How does a small protein grip a surface that mixes the backbone hydrogen-bonding groups of a strand with greasy side chains and flexible positive charges? That is the problem posed by this strand-and-helix site on small ubiquitin-related modifier (SUMO).

Target: MSNQFFPASEASSSSKDLGGKKEGKYIKLKVVGQDNSEVHFKLKTTTHLKKLKELYCQRLGVTTNTLRFLFDGQRIADNHTPKELDMEEDDVIQVYEEQVEDHARI

Starting 68-residue minibinder: PPLILIVIIDENGIPRITIINPRYLRLSGRARRRVYRRYRRIERLLNYYLERGDWRRLRELSRAVANQ

Co-folded model of the target and the binder:
């Protein structure tokens, strides 16, 4: 089992590499609302998730502070990236209405 | 299966939309090219609304495409 690999990649990998930098790759994430609707986003793993949250909310006609976005039970902050949260292809972000426990007046 | 909209956010934060139709994978040849061209034009219109921030028209067009 450990005796492959690379065979095809090294034959044609005349160059790429891989190596170098781990700039984030593009991955696709699924954003699922409470109505089970899905919107898929493709972005680099180093991209801040703020834009994803904004675009999703603009699609619904709401401001971003009215929804909370969870991955694996954790709230996603605007400056989080998929890489920081260890997200992988086809991972699911679940969206809920913000519970206004801390700022009920606005 | 319904159409899938994918929002691609580039490294500058600029979004664009592409459409995947799962039935496209079962077509071949000329039929596949015809379907591809149709969805590329629809993608162009979706992105036009996205760039202008016309969220209502974007949502309405997306829904109309999904009902085809």
């Amino acid at each position: 089992m450990s005796n492959q690999f690379f065979p095809a990649s090294e034959a044609s990998s005349s160059s790429k590499d891989l190596g170098g930098k781990k700039e984030g790759k593009y991955i696709k994430l699924k954003v699922v609302g409470q109505d089970n609707s899905e919107v898929h986003f493709k972005l680099k793993t180093t991209t801040h998730l703020k834009k994803l949250k904004e675009l999703y909310c603009q699609r619904l006609g709401v401001t971003t502070n009215t929804l909370r976005f969870l991955f694996d039970g954790q709230r996603i902050a605007d400056n989080h990236t998929p890489k920081e949260l260890d997200m992988e292809e086809d991972d699911v972000i679940q969206v809920y209405e913000e519970q206004v426990e801390d700022h009920a007046r606005i | 299966p319904p159409l899938i909209l994918i929002v691609i956010i580039d490294e500058n934060g600029i979004p664009r939309i592409t459409i995947i139709n799962p039935r496209y994978l079962r077509l071949s040849g000329r039929a596949r090219r015809r379907v591809y061209r149709r969805y590329r034009r629809i993608e162009r219109l979706l992105n036009y609304y996205l760039e202008r921030g016309d969220w209502r028209r974007l949502r309405e067009l997306s829904r109309a495409v999904a009902n085809q």

Nothing here is measured; all structures and binding effects are computed.

Initially, the binder's first strand pairs with target H40 and K42, while its third helix meets target Q58 and R59. Each trial alters the template, the best binder so far, and is compared with it.

What is the expected binding outcome of D10→M?

Prediction: Probably diminished binding. D10, on the binder's first strand, only grazes target Y26, yet the methionine variant cannot be placed reliably. So faint a contact does not explain the loss.

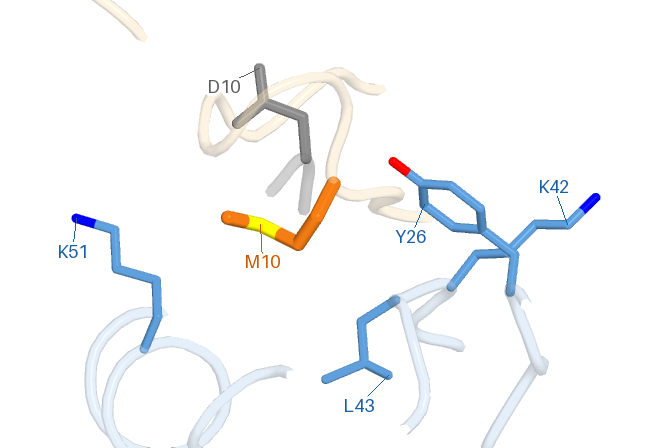
D10→M overlaid on the template's pose, with the old side chain gray, the new one orange, and target Y26, K42, L43 and K51 blue. In every panel, a dashed line is a polar contact in that particular model; the text goes by what most predictions agree on, which may be fewer bonds.

Statement: P15→D would impair recognition of the target. True?

Prediction: True, recognition would be impaired. The second-strand proline rests against target L55, whereas aspartate yields no dependable complex. A charge plausibly suits that nonpolar neighbor poorly.

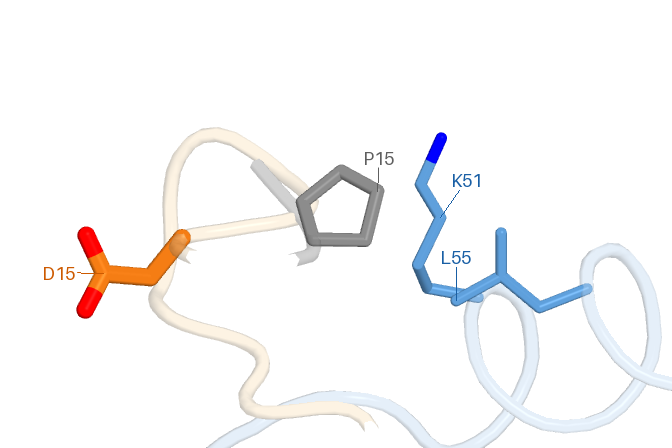
P15→D beside target K51 and L55.

If the template acquires I4→L + D10→I, which direction would binding move?

Prediction: Downward, most likely. Binder I4 lies against target H40 and D10 brushes target Y26, but the variant's docking is uncertain. Either first-strand substitution could be responsible.

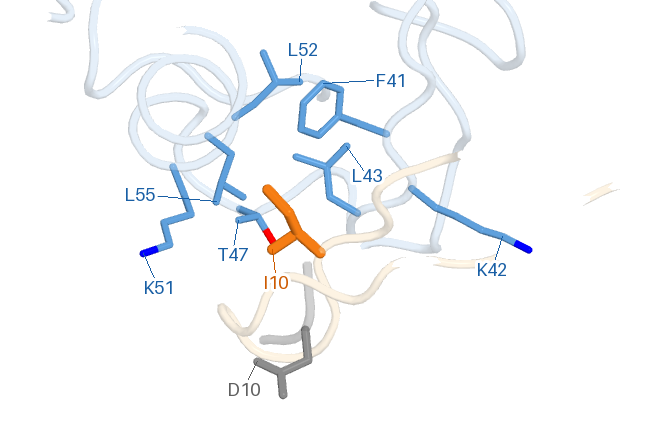
D10→I overlaid on the template's pose, near target K42, L43 and K51.

What happens to binding if we go with I8→K + R59→K?

Prediction: Binding gets weaker. Binder I8 contacts target K42, and binder R59 hydrogen-bonds to the backbone of the target's own R59. The variant has no clear placement, perhaps partly because its K8 repels target K42.

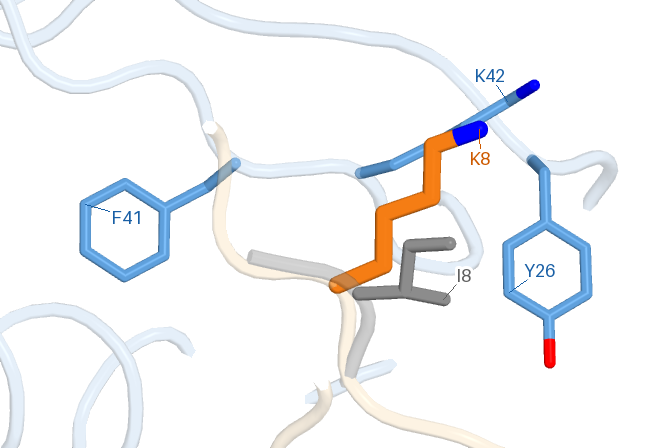
I8→K overlaid on the template's pose, near target Y26, F41 and K42.

In the computational model, does L5→G + W55→Y tighten or loosen the complex?

Prediction: It loosens the complex. Binder L5 skims target H40 and binder W55 leans on target Q58; afterward, no reliable arrangement emerges. Glycine may destabilize the first strand, and tyrosine offers less surface than tryptophan.

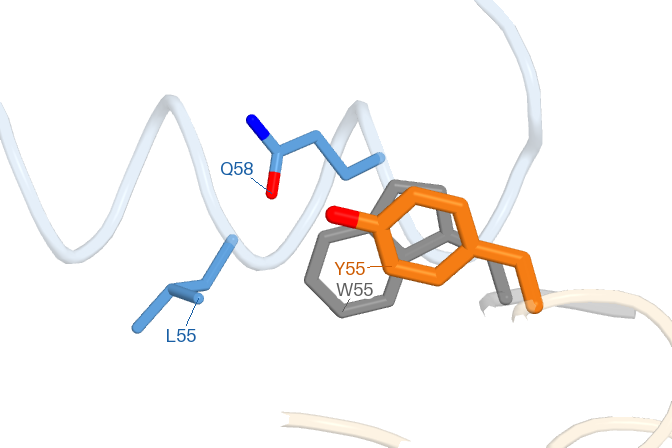
W55→Y overlaid on the template's pose, near target L55 and Q58.

What is the expected binding outcome of I4→S + I6→V?

Prediction: Probably unchanged binding, so the template stays. Binder S4 retains little of isoleucine's contact with target H40, while V6 keeps its own and also reaches target K42. The strand may tolerate both smaller residues, or their effects may cancel.

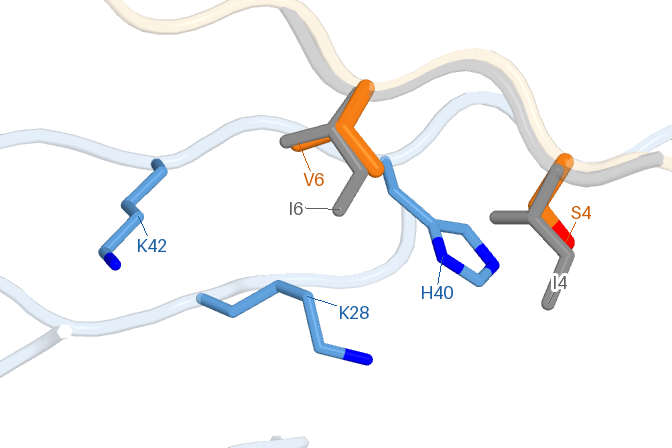
I4→S + I6→V beside target K28, H40 and K42.

Statement: E11→H + G13→Q would impair recognition. True?

Prediction: True, recognition would suffer. The binder's loop residue E11 forms a salt bridge with target K44, and its G13 grazes target K51. The variant docks ambiguously, possibly because histidine lacks the negative charge or glutamine strains the backbone.

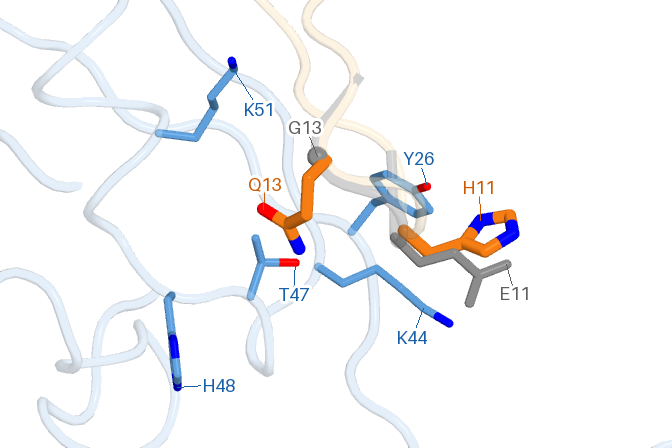
E11→H + G13→Q overlaid on the template's pose, near target Y26, K44 and K51.

Suppose the template acquires D10→L + R59→D. Which way would binding move?

Prediction: Downward, most likely. A light touch on target Y26 and a hydrogen bond to the backbone of target R59 give way to an unresolved complex. Aspartate's side chain cannot donate that bond, though every nonpolar replacement of binder D10 has also accompanied a loss.

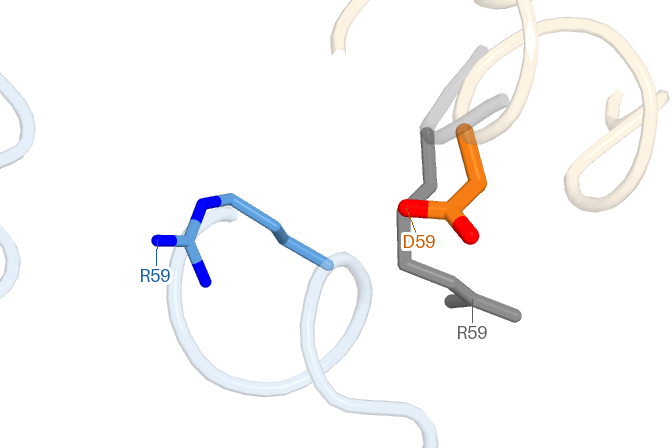
Binder R59→D overlaid on the template's pose, near target R59.

What happens to binding with V7→I + I8→E?

Prediction: It improves, and this variant becomes the template. Binder I7 keeps the backbone bonds to target H40 and K42 and the contact with F41, and adds V39. Binder E8 meets target Y26 as well as K42. Extra nonpolar bulk and an acid beside lysine could both help.

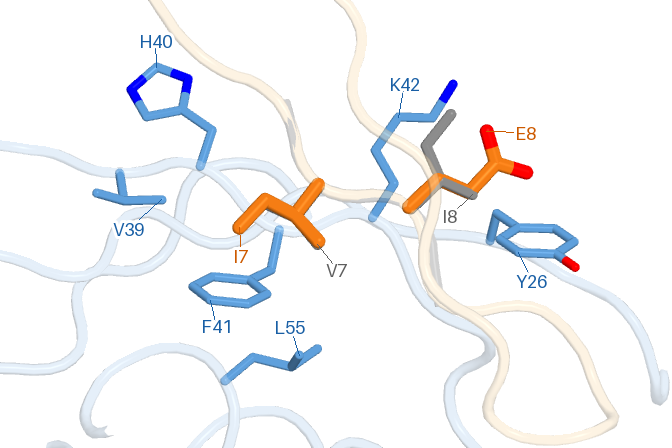
V7→I + I8→E beside target Y26, V39, F41 and K42.

In the model, does G13→E + P15→F tighten or loosen the complex?

Prediction: It loosens it. The original second-strand residues brush target K51 and rest on L55, respectively; their replacements give no trustworthy placement. With both aspartate and phenylalanine faring poorly, proline's shape may matter, although G13→E clouds that inference.

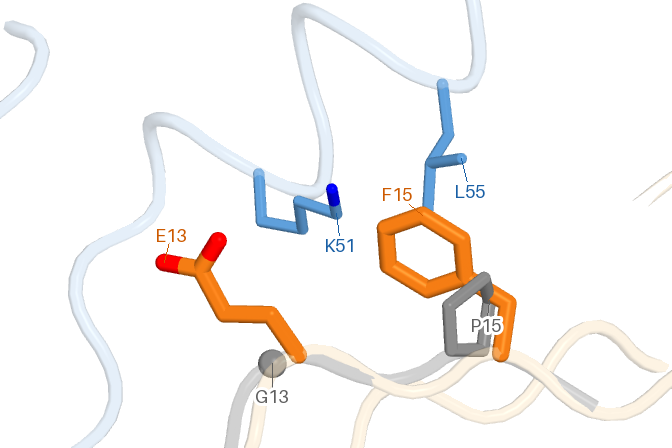
G13→E + P15→F overlaid on the template's pose, near target K51 and L55.

What is the expected outcome of E8→I + L46→I?

Prediction: Probably diminished binding. Binder I8 keeps target K42 but loses Y26, the binder's second-helix I46 newly grazes that lysine, and the binder shifts position. Losing the negative charge is a plausible cause.

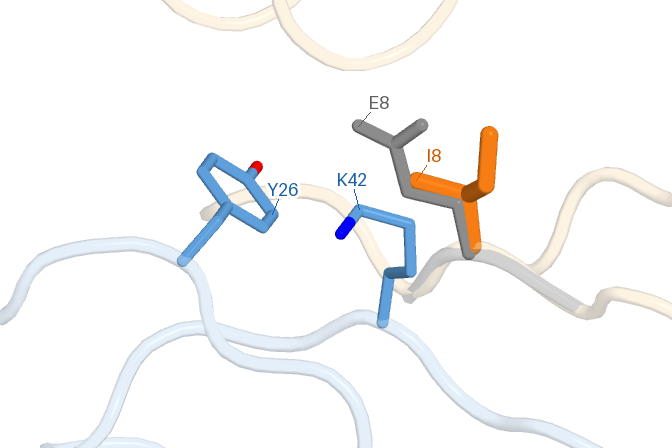
E8→I beside target Y26 and K42.

Statement: T18→Q + R59→L would impair recognition. True?

Prediction: Not true; recognition would improve, and both substitutions carry forward. Q18, on the binder's second strand, newly brushes target K42. Binder L59 still lies against target R59 but gives up the backbone bond and target L60. Elsewhere, binder I6 gains target K28, P15 gains target K51, and W55 hydrogen-bonds to target Q58, while I7 loses target V39. The benefit may come from this wider adjustment.

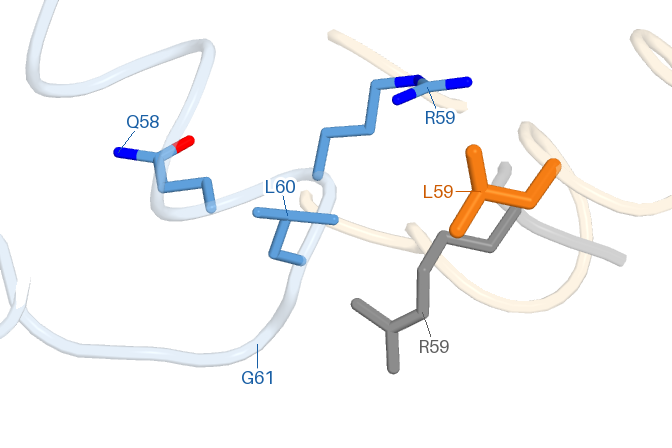
Binder R59→L beside target Q58, R59, L60 and G61.

If the template acquires I7→V + E8→I, which direction would binding move?

Prediction: Sharply downward, most likely. Binder V7 preserves the strand pairing and contact with target F41, but I8 loses target Y26, and the bond from binder W55 to target Q58 disappears. This again suggests a preference for glutamate at position 8, without isolating it.

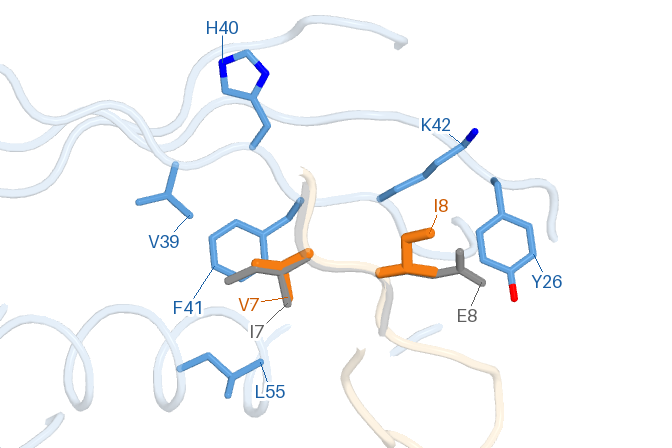
I7→V + E8→I beside target Y26, H40, F41 and K42.

What happens to binding if we go with S62→L + A66→E?

Prediction: It improves, giving a new template. Neither third-helix position had a steady contact; now L62 presses against target R59 and E66 forms a salt bridge with it. The pair seems to match both arginine's hydrocarbon stem and its charged tip. Binder L5 and I7 also gain target V39, and L5 bonds to the backbone of target H40, while the I6 and P15 contacts with target K28 and K51 lapse.

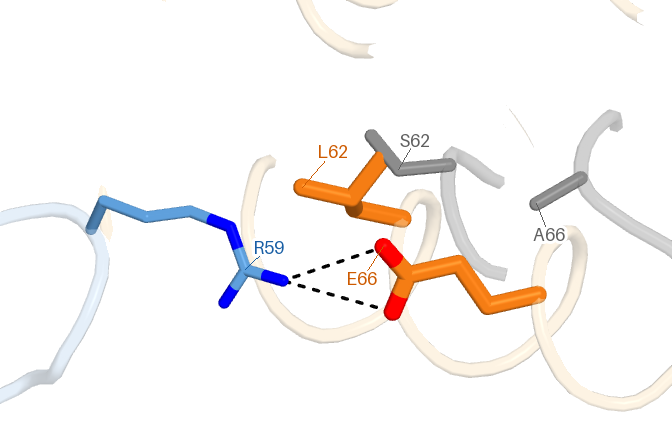
S62→L + A66→E beside target R59.

In the model, does I9→M + E11→V tighten or loosen the complex?

Prediction: It loosens it greatly. Binder I9 nestles among target F41, K51, L52 and L55, and E11 pairs with target K44. The variant finds no convincing fit. Flexible methionine may fill that niche less well, and valine cannot form a salt bridge.

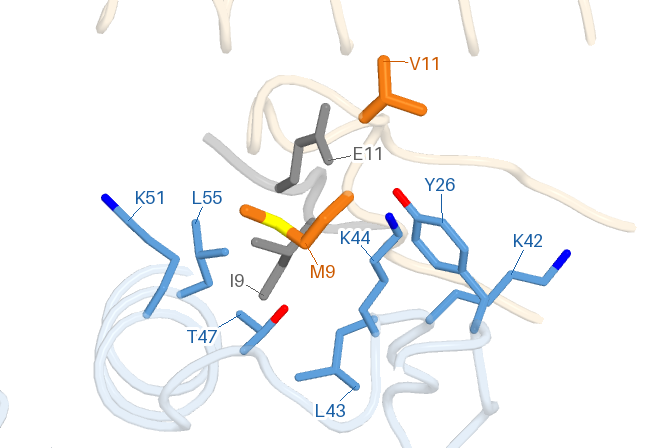
I9→M + E11→V overlaid on the template's pose, near target K42, K44, K51 and L55.

What is the expected binding outcome of W55→S + A64→R?

Prediction: Probably much diminished binding. Binder S55 still hydrogen-bonds to target Q58 but loses tryptophan's packing against target L55 and Q58. Binder position 64 makes no steady contact either way, so the missing ring is the likelier cause.

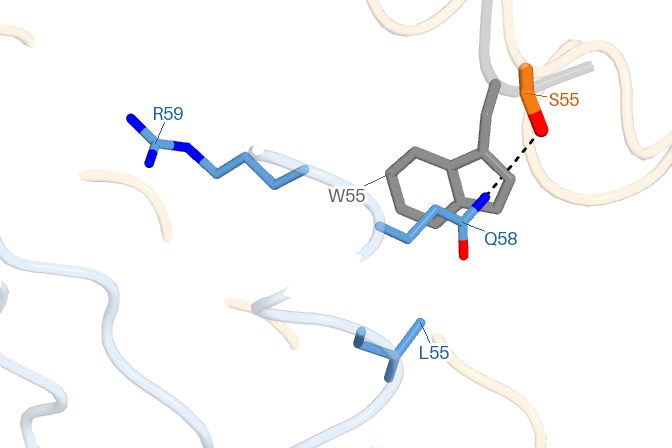
W55→S beside target L55, Q58 and R59.

Statement: I6→F + L59→K would impair recognition. True?

Prediction: True, and severely. Binder F6 keeps target H40 but trades K42 for K28. Binder K59 only skims target R59 and L60, where leucine sat against the arginine. Poorer packing at either position could contribute.

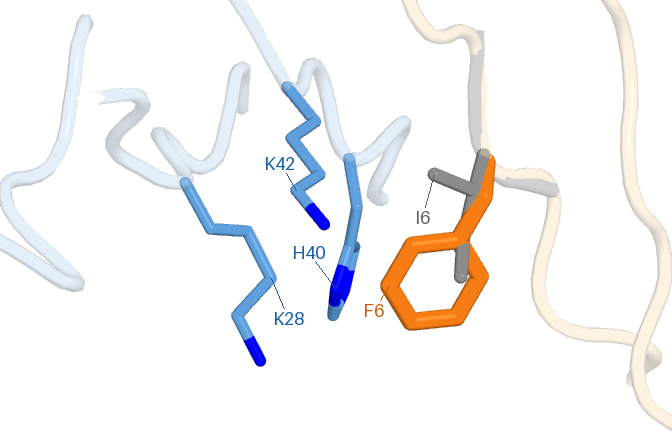
I6→F beside target K28, H40 and K42.

Suppose the template acquires L59→R. Which way would binding move?

Prediction: Upward, most likely, and the template adopts it. The arginine keeps contact with target R59, adds G61 and hydrogen-bonds to the backbone of Q58, presumably thanks to its reach and donor groups. The earlier gain from T18→Q + R59→L therefore need not reflect a preference for leucine, though the surrounding helix has since changed.

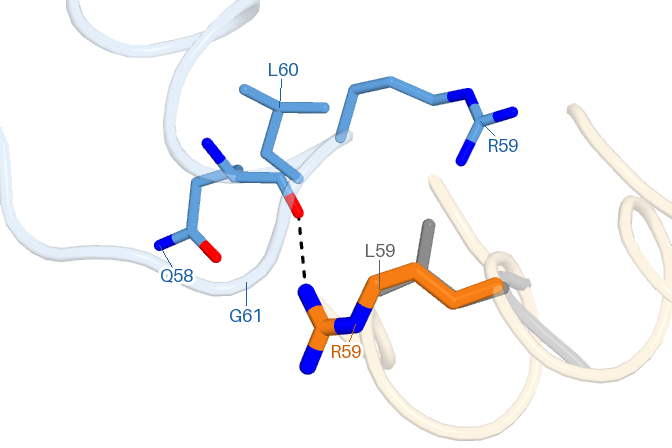
Binder L59→R beside target Q58, R59, L60 and G61.

What happens to binding with I4→Y + E11→D?

Prediction: Binding gets weaker. Binder Y4 still rests on target H40, while D11 keeps the salt bridge to target K44 and adds a hydrogen bond to target Y26. These contacts do not account for the decline.

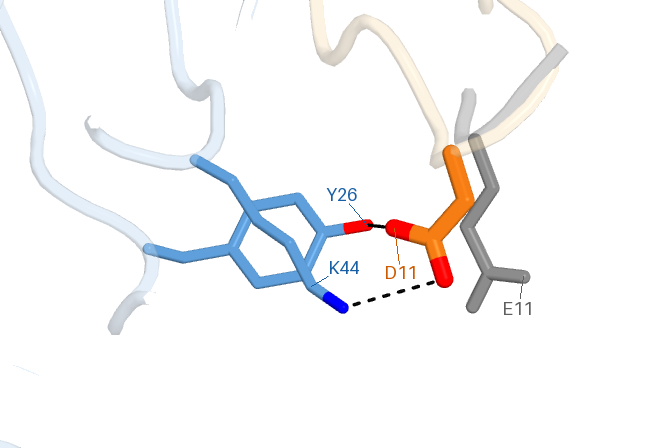
E11→D beside target Y26 and K44.

The best design overall carries V7→I + I8→E + T18→Q + S62→L + A66→E and is predicted to bind far better than the start, with a confidently modelled interface.

Final sequence: PPLILIIEIDENGIPRIQIINPRYLRLSGRARRRVYRRYRRIERLLNYYLERGDWRRLRELLRAVENQ

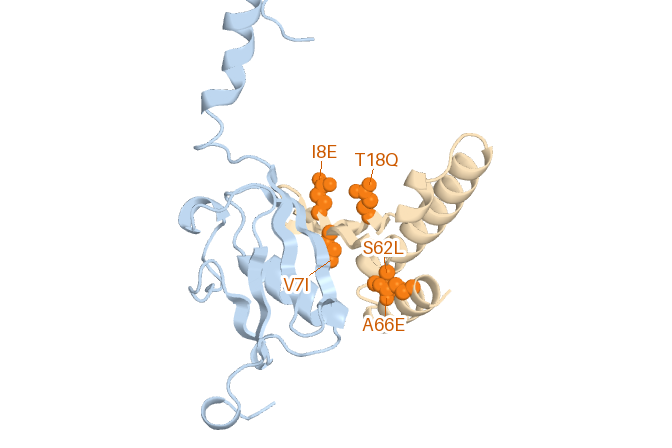
The final complex, with the target pale blue, the binder pale orange, and side chains that differ from the start as orange spheres.

What does this target want? The predictions favor a binder strand whose positions 5, 7 and 9 pair with the backbone of target H40 and K42 and present branched nonpolar side chains to target V39, F41, L52 and L55. They favor glutamates at binder positions 8 and 11, beside target K42 and K44, and proline at 15 against target L55. On the binder's third helix, they favor tryptophan at 55, arginine at 59, and leucine at 62 with glutamate at 66, all gathered around target R59.

They disfavor nonpolar replacements for binder D10, an acid at 15, lysine at 8 or 59, loss of the acid at 11, and a small residue at 55. Most of these preferences come from paired substitutions, so each position's share remains an inference.